The starting design is a 124-residue nanobody set against a PIN domain-containing protein from Sulfolobaceae.

Target: MDNLLKFSGFNISSSGSTVDTLILLYPKLINLACLYIFNMFAVISPSAFGKLKEILGSNKNYKFVITTLGVSFAIKSGIDIDSALDRGVIVRAFSHKPPKVGNLPQYESEAIMVAFELNALLIAEDKDVINKAKELGVNAIPIEELLASS

Starting nanobody: QVQLQESGGGLVQAGGSLRLSCAASGRTSKRYLMGWFRQAPGKEREFVAAVNLFDGKTYYADSVKGRFTISRDNAKNTVFLQMNSLKPEDTAVYYCAGTRRPIDTFPEENFDYWGKGTQVTVSS

Co-folded model of the target and the binder:
């Protein structure tokens, strides 16, 4: 957190648009807020879509993320993704063409890659997804571990 | 913090082979690409080879294509450089390097982690 504290300390004039002025004058504070949310993202692997309601209803302090290939998978598989989107689930793609991770399907590979990019927790049901993610430095847990900590 | 440790350097006659290893250690580290650079005396450090840790795709400098092979063992956090048909011009200190993020080009400035280097000397 020491680098985050270097972004603070500006005193802002009390103009009529003080909030807007603070945002404009404190770009390093915006970076500080972004650093705080690194550990607040949780990517839901398509292997865990069978328990979306349980995951989203767990009252965890995560910004839940699904991937664009995950949405496509859910639609093709008849999984209700619309209720998750209504509850504020974020949809993200990997910033590059996602590499194919081992023998995993591309929609699972993208989930790992988005979790890697966001420094996010990966929630999955498939042990191969979890093991591959961990091998590559992605923090991955099974659904039961997420739910047990509530 | 990632720490990179090279091994396998040494003296070899022209036409010979060496295998370099790079072991990564340290607390949870974010690594996307791993690779090798080299620096000959009086020259700038140059790219040699890289491998994407996620899909295994490899990249080579033109000067080493067909002679050098990069590979990885993710379970052991190790990257290898098999160097065959060595020439005196391959004499250099070889550095292991890694990235935290996806990159499309391989200037040394795009690499975040560096080893201390291992000497390779190819005699006539």
């Amino acid at each position: 957190m020491d680098n985050l504290l270097k972004f603070s300390g500006f005193n802002i004039s009390s103009s009529g648009s003080t909030v807007d002025t603070l945002i404009l004058l404190y770009p390093k504070l915006i970076n500080l807020a972004c650093l705080y949310i690194f550990n607040m993202f949780a990517v839901i692997s398509p292997s865990a879509f069978g328990k979306l309601k349980e995951i989203l209803g767990s009252n965890k302090n995560y910004k839940f993320v699904i991937t664009t290939l995950g949405v496509s998978f859910a639609i093709k598989s008849g999984i209700d993704i619309d209720s998750a989107l209504d509850r504020g689930v974020i949809v993200r793609a990997f910033s590059h063409k996602p590499p194919k991770v081992g023998n995993l399907p591309q929609y699972e590979s993208e989930a790992i890659m988005v979790a890697f990019e966001l420094n996010a927790l990966l929630i999955a049901e498939d042990k191969d997804v979890i093991n591959k993610a961990k091998e590559l430095g992605v923090n991955a847990i099974p659904i039961e571990e997420l739910l047990a900590s509530s | 913090q990632v720490q990179l440790q090279e091994s396998g350097g040494g003296l070899v006659q022209a036409g010979g082979s060496l295998r370099l290893s790079c072991a990564a250690s340290g607390r949870t580290s974010k690594r996307y690409l791993m690779g090798w650079f080299r620096q000959a005396p009086g020259k700038e450090r140059e790219f040699v080879a890289a491998v994407n840790l996620f899909d295994g795709k490899t990249y080579y400098a033109d000067s080493v294509k067909g002679r050098f092979t990069i590979s990885r063992d993710n379970a052991k956090n190790t990257v290898f450089l098999q160097m065959n048909s060595l020439k005196p011009e391959d004499t250099a200190v070889y550095y292991c390097a890694g990235t935290r993020r996806p990159i499309d080009t391989f200037p040394e400035e795009n690499f975040d982690y560096w080893g201390k280097g291992t000497q390779v000397t190819v005699s006539s």

Numbering runs sequentially along each chain, with no antibody scheme. In CDR1, Lys30 packs against the target's Phe116 and hydrogen-bonds to its backbone and to Asn119, while Tyr32 rests on Met113 and Phe116. In CDR2, Phe54 meets the target's Pro99, Val101, Met113, Phe116 and Leu136, and Asp55 touches Pro99. Pro102 of CDR3 lies against the target's Phe94 and His96.

All structures and outcomes here come from computation, and no affinity has been measured. Each design is built on, and compared with, the best so far, the incumbent.

## Design 1: Y32I

Y32I replaces the binder's tyrosine on the target's Met113 and Phe116 with a branched aliphatic residue. It is predicted to impair binding severely. No reliable pose emerges, suggesting that hydrophobicity alone cannot replace the ring.

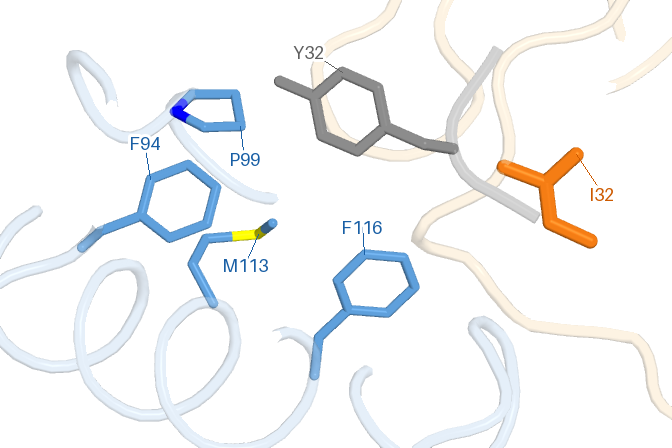
Y32I laid onto the incumbent's pose near Met113 and Phe116, with the old side chain gray, the new one orange and target residues blue. These views use one predicted model apiece and draw its polar contacts as dashes; the text goes by what most predictions agree on, which may be fewer bonds.

## Design 2: Y32Q

Y32Q offers the same two target residues a flexible amide. This is predicted to destabilize the complex greatly, leaving its arrangement uncertain. With both replacements failing, the broad aromatic face probably matters, and Tyr32 stays.

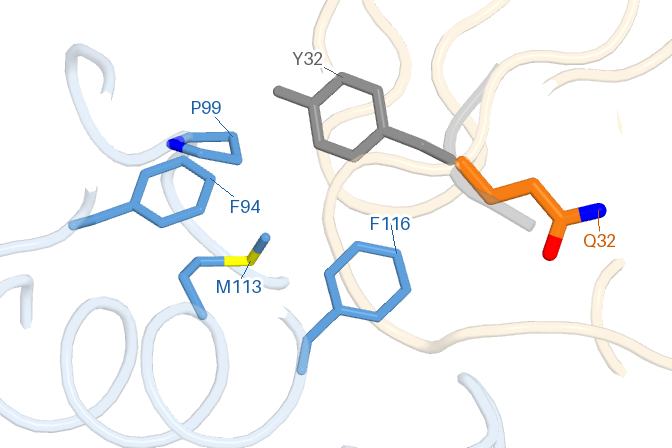
Y32Q overlaid on the incumbent's pose, beside the target's Met113 and Phe116.

## Design 3: F54S, D55T, R100Y

F54S removes the ring from the target's hydrophobic patch, D55T changes a contact with Pro99, and R100Y replaces an arginine that grazes Phe116. Together they are predicted to weaken binding sharply. The nanobody cannot be placed with confidence. Serine may leave the patch uncovered, but the three effects cannot be separated.

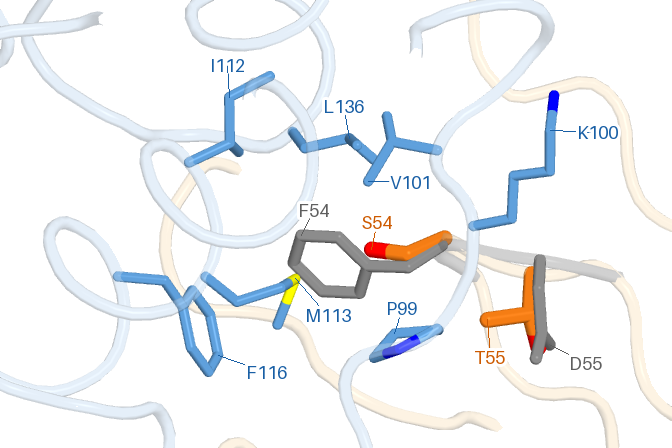
F54S and D55T on the incumbent's pose, with the target's Pro99, Val101, Met113 and Phe116.

## Design 4: K30R, G56D, P102Y

K30R alters the residue bonded to the target's Phe116 and Asn119, G56D a position without steady contact, and P102Y the proline on Phe94 and His96. The combination is predicted to strengthen binding and becomes the incumbent.

Arg30 keeps the lysine's hydrogen bonds and adds packing on Asn119, while Asp56 makes no lasting contact. Tyr102 retains the proline's partners, reaches Phe116 and Glu117, and hydrogen-bonds to the Met113 backbone. The pose shifts: the binder's Arg31 and Phe54 gain backbone-to-backbone bonds with Leu136 and Gly102 respectively, and its Arg72 approaches the like-charged Lys132. Tyr32 loses Met113, and Phe54 and Asp55 lose Pro99. The tyrosine's extra reach may help, though this design alone cannot assign credit.

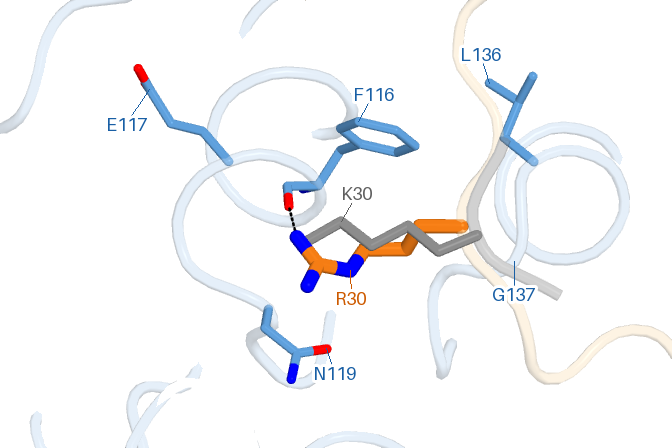
K30R beside the target's Phe116, Glu117 and Asn119.

## Design 5: R27Q, F54I, R100V

R27Q and R100V remove arginines that only brush the target's Gly137 and Phe116, and F54I replaces the ring on Val101, Met113, Phe116 and Leu136. The set is predicted to diminish binding greatly, and yields no dependable pose. Isoleucine may fit the patch poorly, or the arginines may matter more than their contacts suggest.

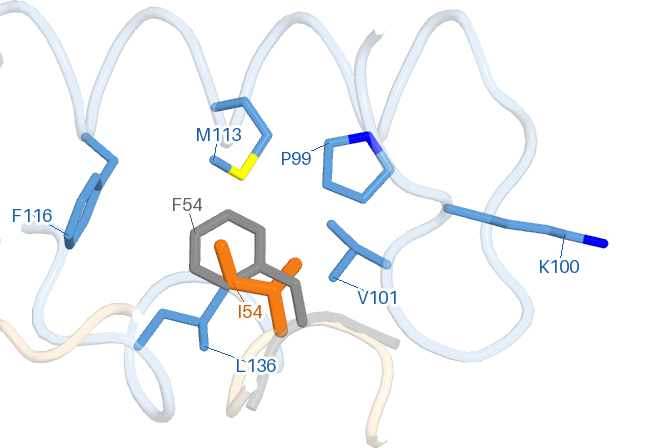
F54I among the target's Val101, Met113, Phe116 and Leu136.

## Design 6: Y102P

Y102P restores the original proline in place of the tyrosine spanning the target's Phe94, His96, Met113, Phe116 and Glu117. The reversion is predicted to impair binding. Proline touches only His96. With Arg30 and Asp56 still present, this isolates a contribution from Tyr102, probably its wide packing surface.

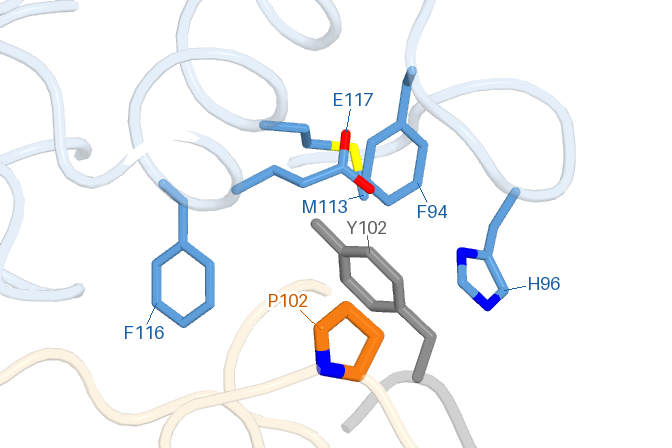
Y102P with the target's Phe94, His96, Met113, Phe116 and Glu117.

## Design 7: R27Y, R100W, Y102K

R27Y and R100W put aromatics at the light contacts with the target's Gly137 and Phe116, while Y102K replaces the ring on Phe94, His96 and Phe116. This design is predicted to destabilize the complex severely. No convincing pose remains. Losing Tyr102 is a plausible cause, though the added bulk could also contribute.

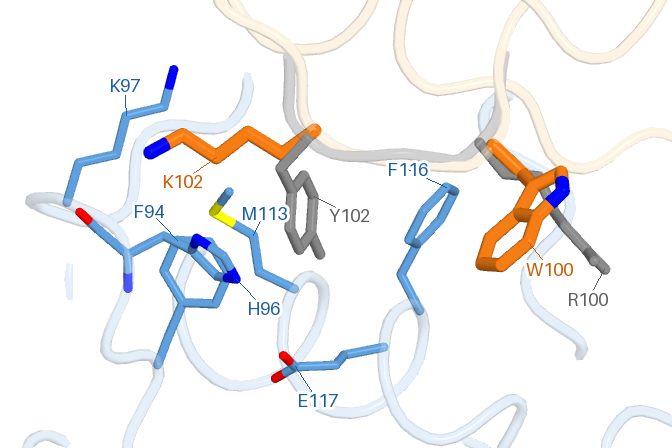
Y102K and R100W laid onto the incumbent's pose near the target's Phe94, His96 and Phe116.

## Design 8: F54V

F54V shrinks the side chain lying on the target's Val101, Met113, Phe116 and Leu136. It is predicted to weaken binding. Valine gains Pro99 but loses Phe116 and the backbone bond to Gly102, and the binder's Tyr102 loses both its Met113 bond and its Phe116 packing. A short, branched residue apparently seats this region less well.

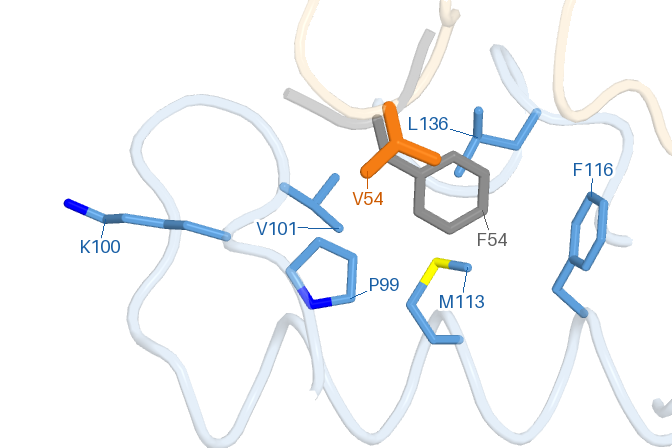
F54V beside the target's Pro99, Val101, Met113, Phe116 and Leu136.

## Design 9: R27Q, R30E, F54M

R27Q changes the faint contact with the target's Gly137, R30E reverses the charge at Phe116 and Asn119, and F54M makes the residue on the hydrophobic patch flexible. The trio is predicted to impair binding heavily, with no trustworthy pose. Glutamate cannot donate Arg30's hydrogen bonds and may be repelled by the target's Glu117, but no substitution is isolated here.

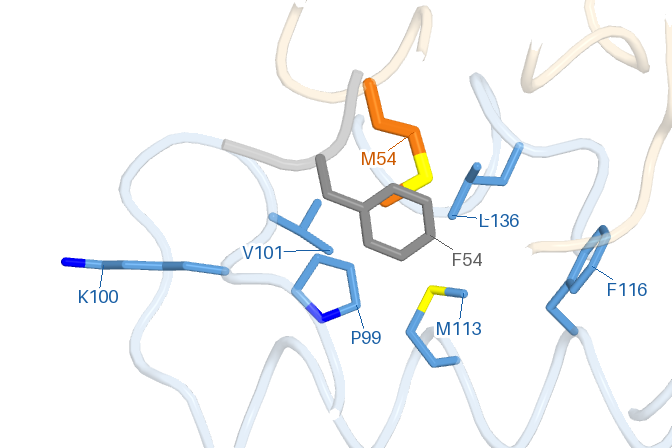
F54M near the target's Val101, Met113, Phe116 and Leu136.

## Design 10: R30N

R30N shortens the residue that packs on and bonds to the target's Phe116 and Asn119. This is predicted to diminish binding sharply. Asn30 has no steady contact, probably for lack of reach, and the pose moves. The binder's Ser29 now touches Gly137 and its Arg100 bonds to the Phe116 backbone, but the bonds from Arg31 to Leu136 and Tyr102 to Met113 disappear.

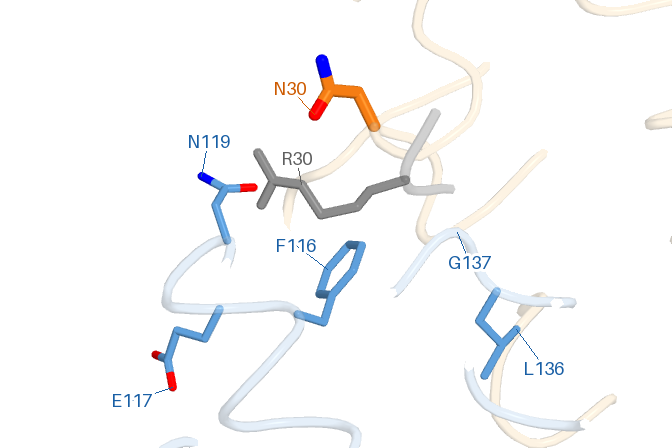
R30N with the target's Phe116, Glu117 and Asn119.

## Design 11: R31N

The binder's Arg31 hydrogen-bonds to the backbone of the target's Glu135 and pairs, backbone to backbone, with Leu136. Shortening it with R31N is predicted to destabilize the complex greatly. No reliable pose is found. Asparagine could in principle keep the backbone pairing, so arginine's length or charge seems important.

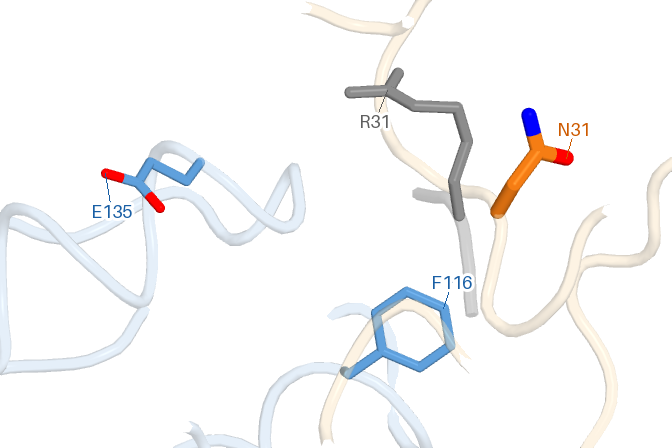
R31N near the target's Phe116 and Glu135.

## Design 12: T28L

T28L enlarges a threonine that scarcely reaches the target's Gly137. It is predicted to weaken binding severely, leaving the placement unresolved. So light a contact does not explain the result; crowding or a change in CDR1 shape is possible.

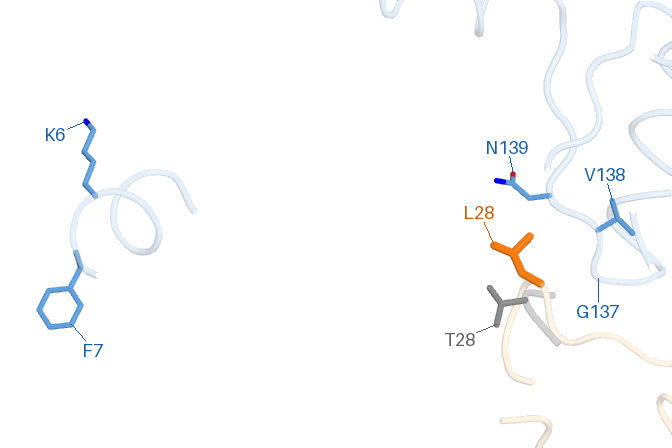
T28L beside the target's Gly137, Val138 and Asn139.

## Design 13: F54M

F54M now comes alone, replacing the ring on the target's Val101, Met113, Phe116 and Leu136. It is predicted to boost binding and is carried forward. Methionine keeps Val101, Met113 and the backbone bond to Gly102, but gives up Phe116 and Leu136. The binder's framework Arg72 gains a salt bridge with Glu135, while Tyr102 loses its Met113 bond.

A long, flexible hydrophobic chain may let the surfaces settle in a way valine cannot. The loss in design 9 now points to R30E, R27Q or both.

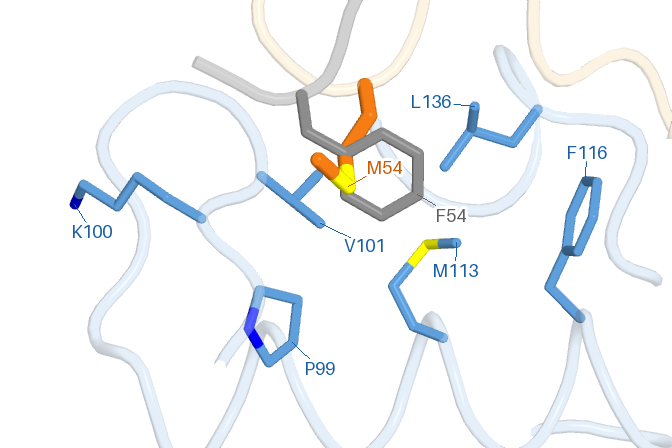
F54M among the target's Pro99, Val101, Met113, Phe116 and Leu136.

## Design 14: R100K

R100K keeps the positive charge on a residue that just grazes the target's Phe116. The substitution is predicted to diminish binding. Lysine makes the same marginal contact, so the interface offers no clear explanation, and Arg100 stays.

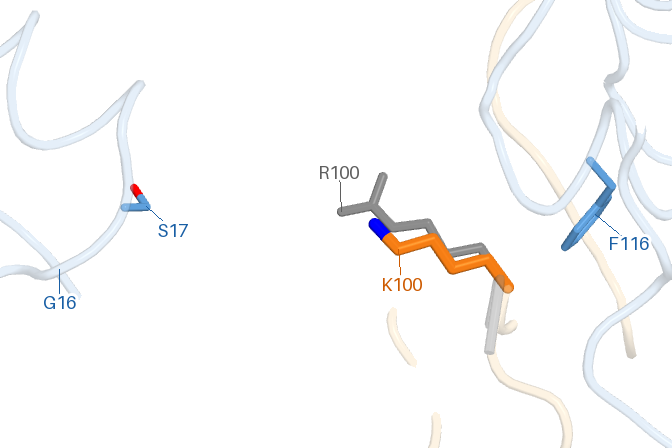
R100K with the target's Gly16, Ser17 and Phe116.

## Design 15: L53I

L53I moves the branch point of a leucine that only skims the target's Glu135 and Leu136. It is predicted to stabilize the complex and joins the incumbent. Isoleucine packs against both residues, so its shape probably fits the end of this helix more closely.

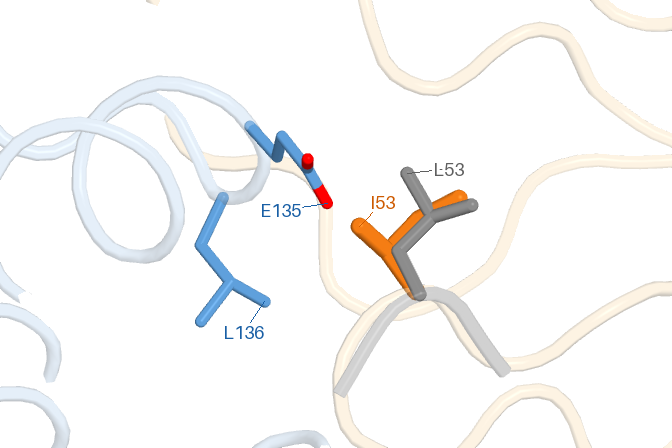
L53I against the target's Glu135 and Leu136.

## Design 16: M54E

In the incumbent, Met54 packs on the target's Pro99, Val101 and Met113 and keeps its backbone bond to Gly102. M54E makes it acidic and is predicted to impair binding drastically. No confident placement survives, probably because burying a carboxylate among nonpolar residues is costly.

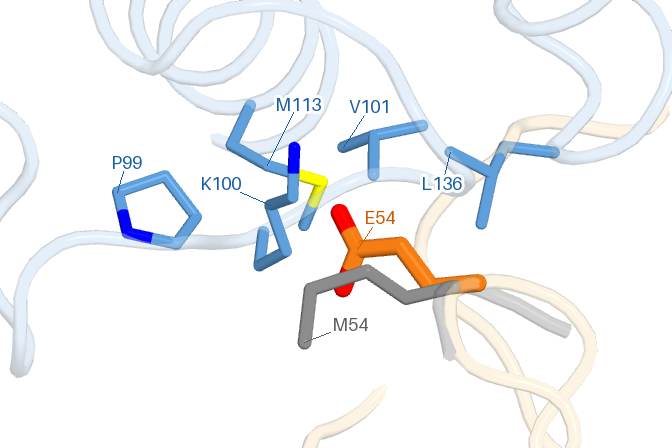
M54E overlaid on the incumbent's pose near the target's Pro99, Val101 and Met113.

## What the target wants

Design 15 is the best overall, carrying K30R, L53I, F54M, G56D and P102Y. It has a confidently modelled interface and is predicted to strengthen binding greatly over the start.

Final nanobody: QVQLQESGGGLVQAGGSLRLSCAASGRTSRRYLMGWFRQAPGKEREFVAAVNIMDDKTYYADSVKGRFTISRDNAKNTVFLQMNSLKPEDTAVYYCAGTRRYIDTFPEENFDYWGKGTQVTVSS

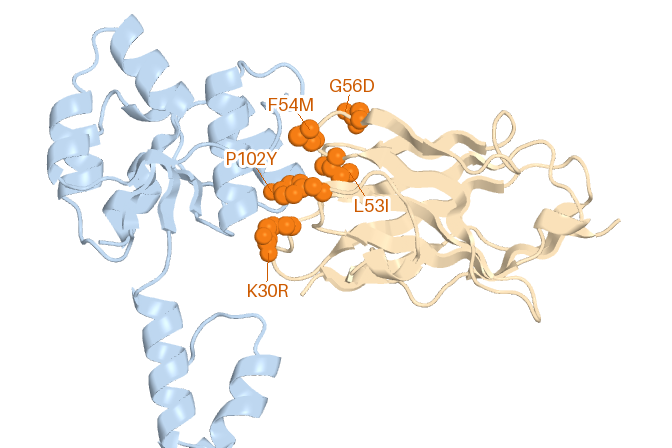
The final complex, with the target pale blue, the binder pale orange and side chains that differ from the start as orange spheres.

The predictions favor covering the target's nonpolar surface and securing its edges with hydrogen bonds. On the binder, they favor tyrosine at 102 against Phe94, His96 and Phe116, and tyrosine at 32 against Met113. Position 54 suits a long hydrophobic side chain, best of those tried methionine, over Pro99, Val101 and Met113, with isoleucine at 53 against Glu135 and Leu136.

At the edges, they favor a long hydrogen-bond donor at 30, reaching the Phe116 backbone, and arginine at 31, whose backbone pairs with Leu136. Framework Arg72 and Asn74 also meet Glu135, though neither was varied, and Asp56 has no demonstrated role.

The predictions argue against shortening 30 or 31, removing either tyrosine ring, or putting a short or acidic residue at 54. Light contact is no guarantee of freedom either: leucine at 28 and even lysine at 100 are both disfavored.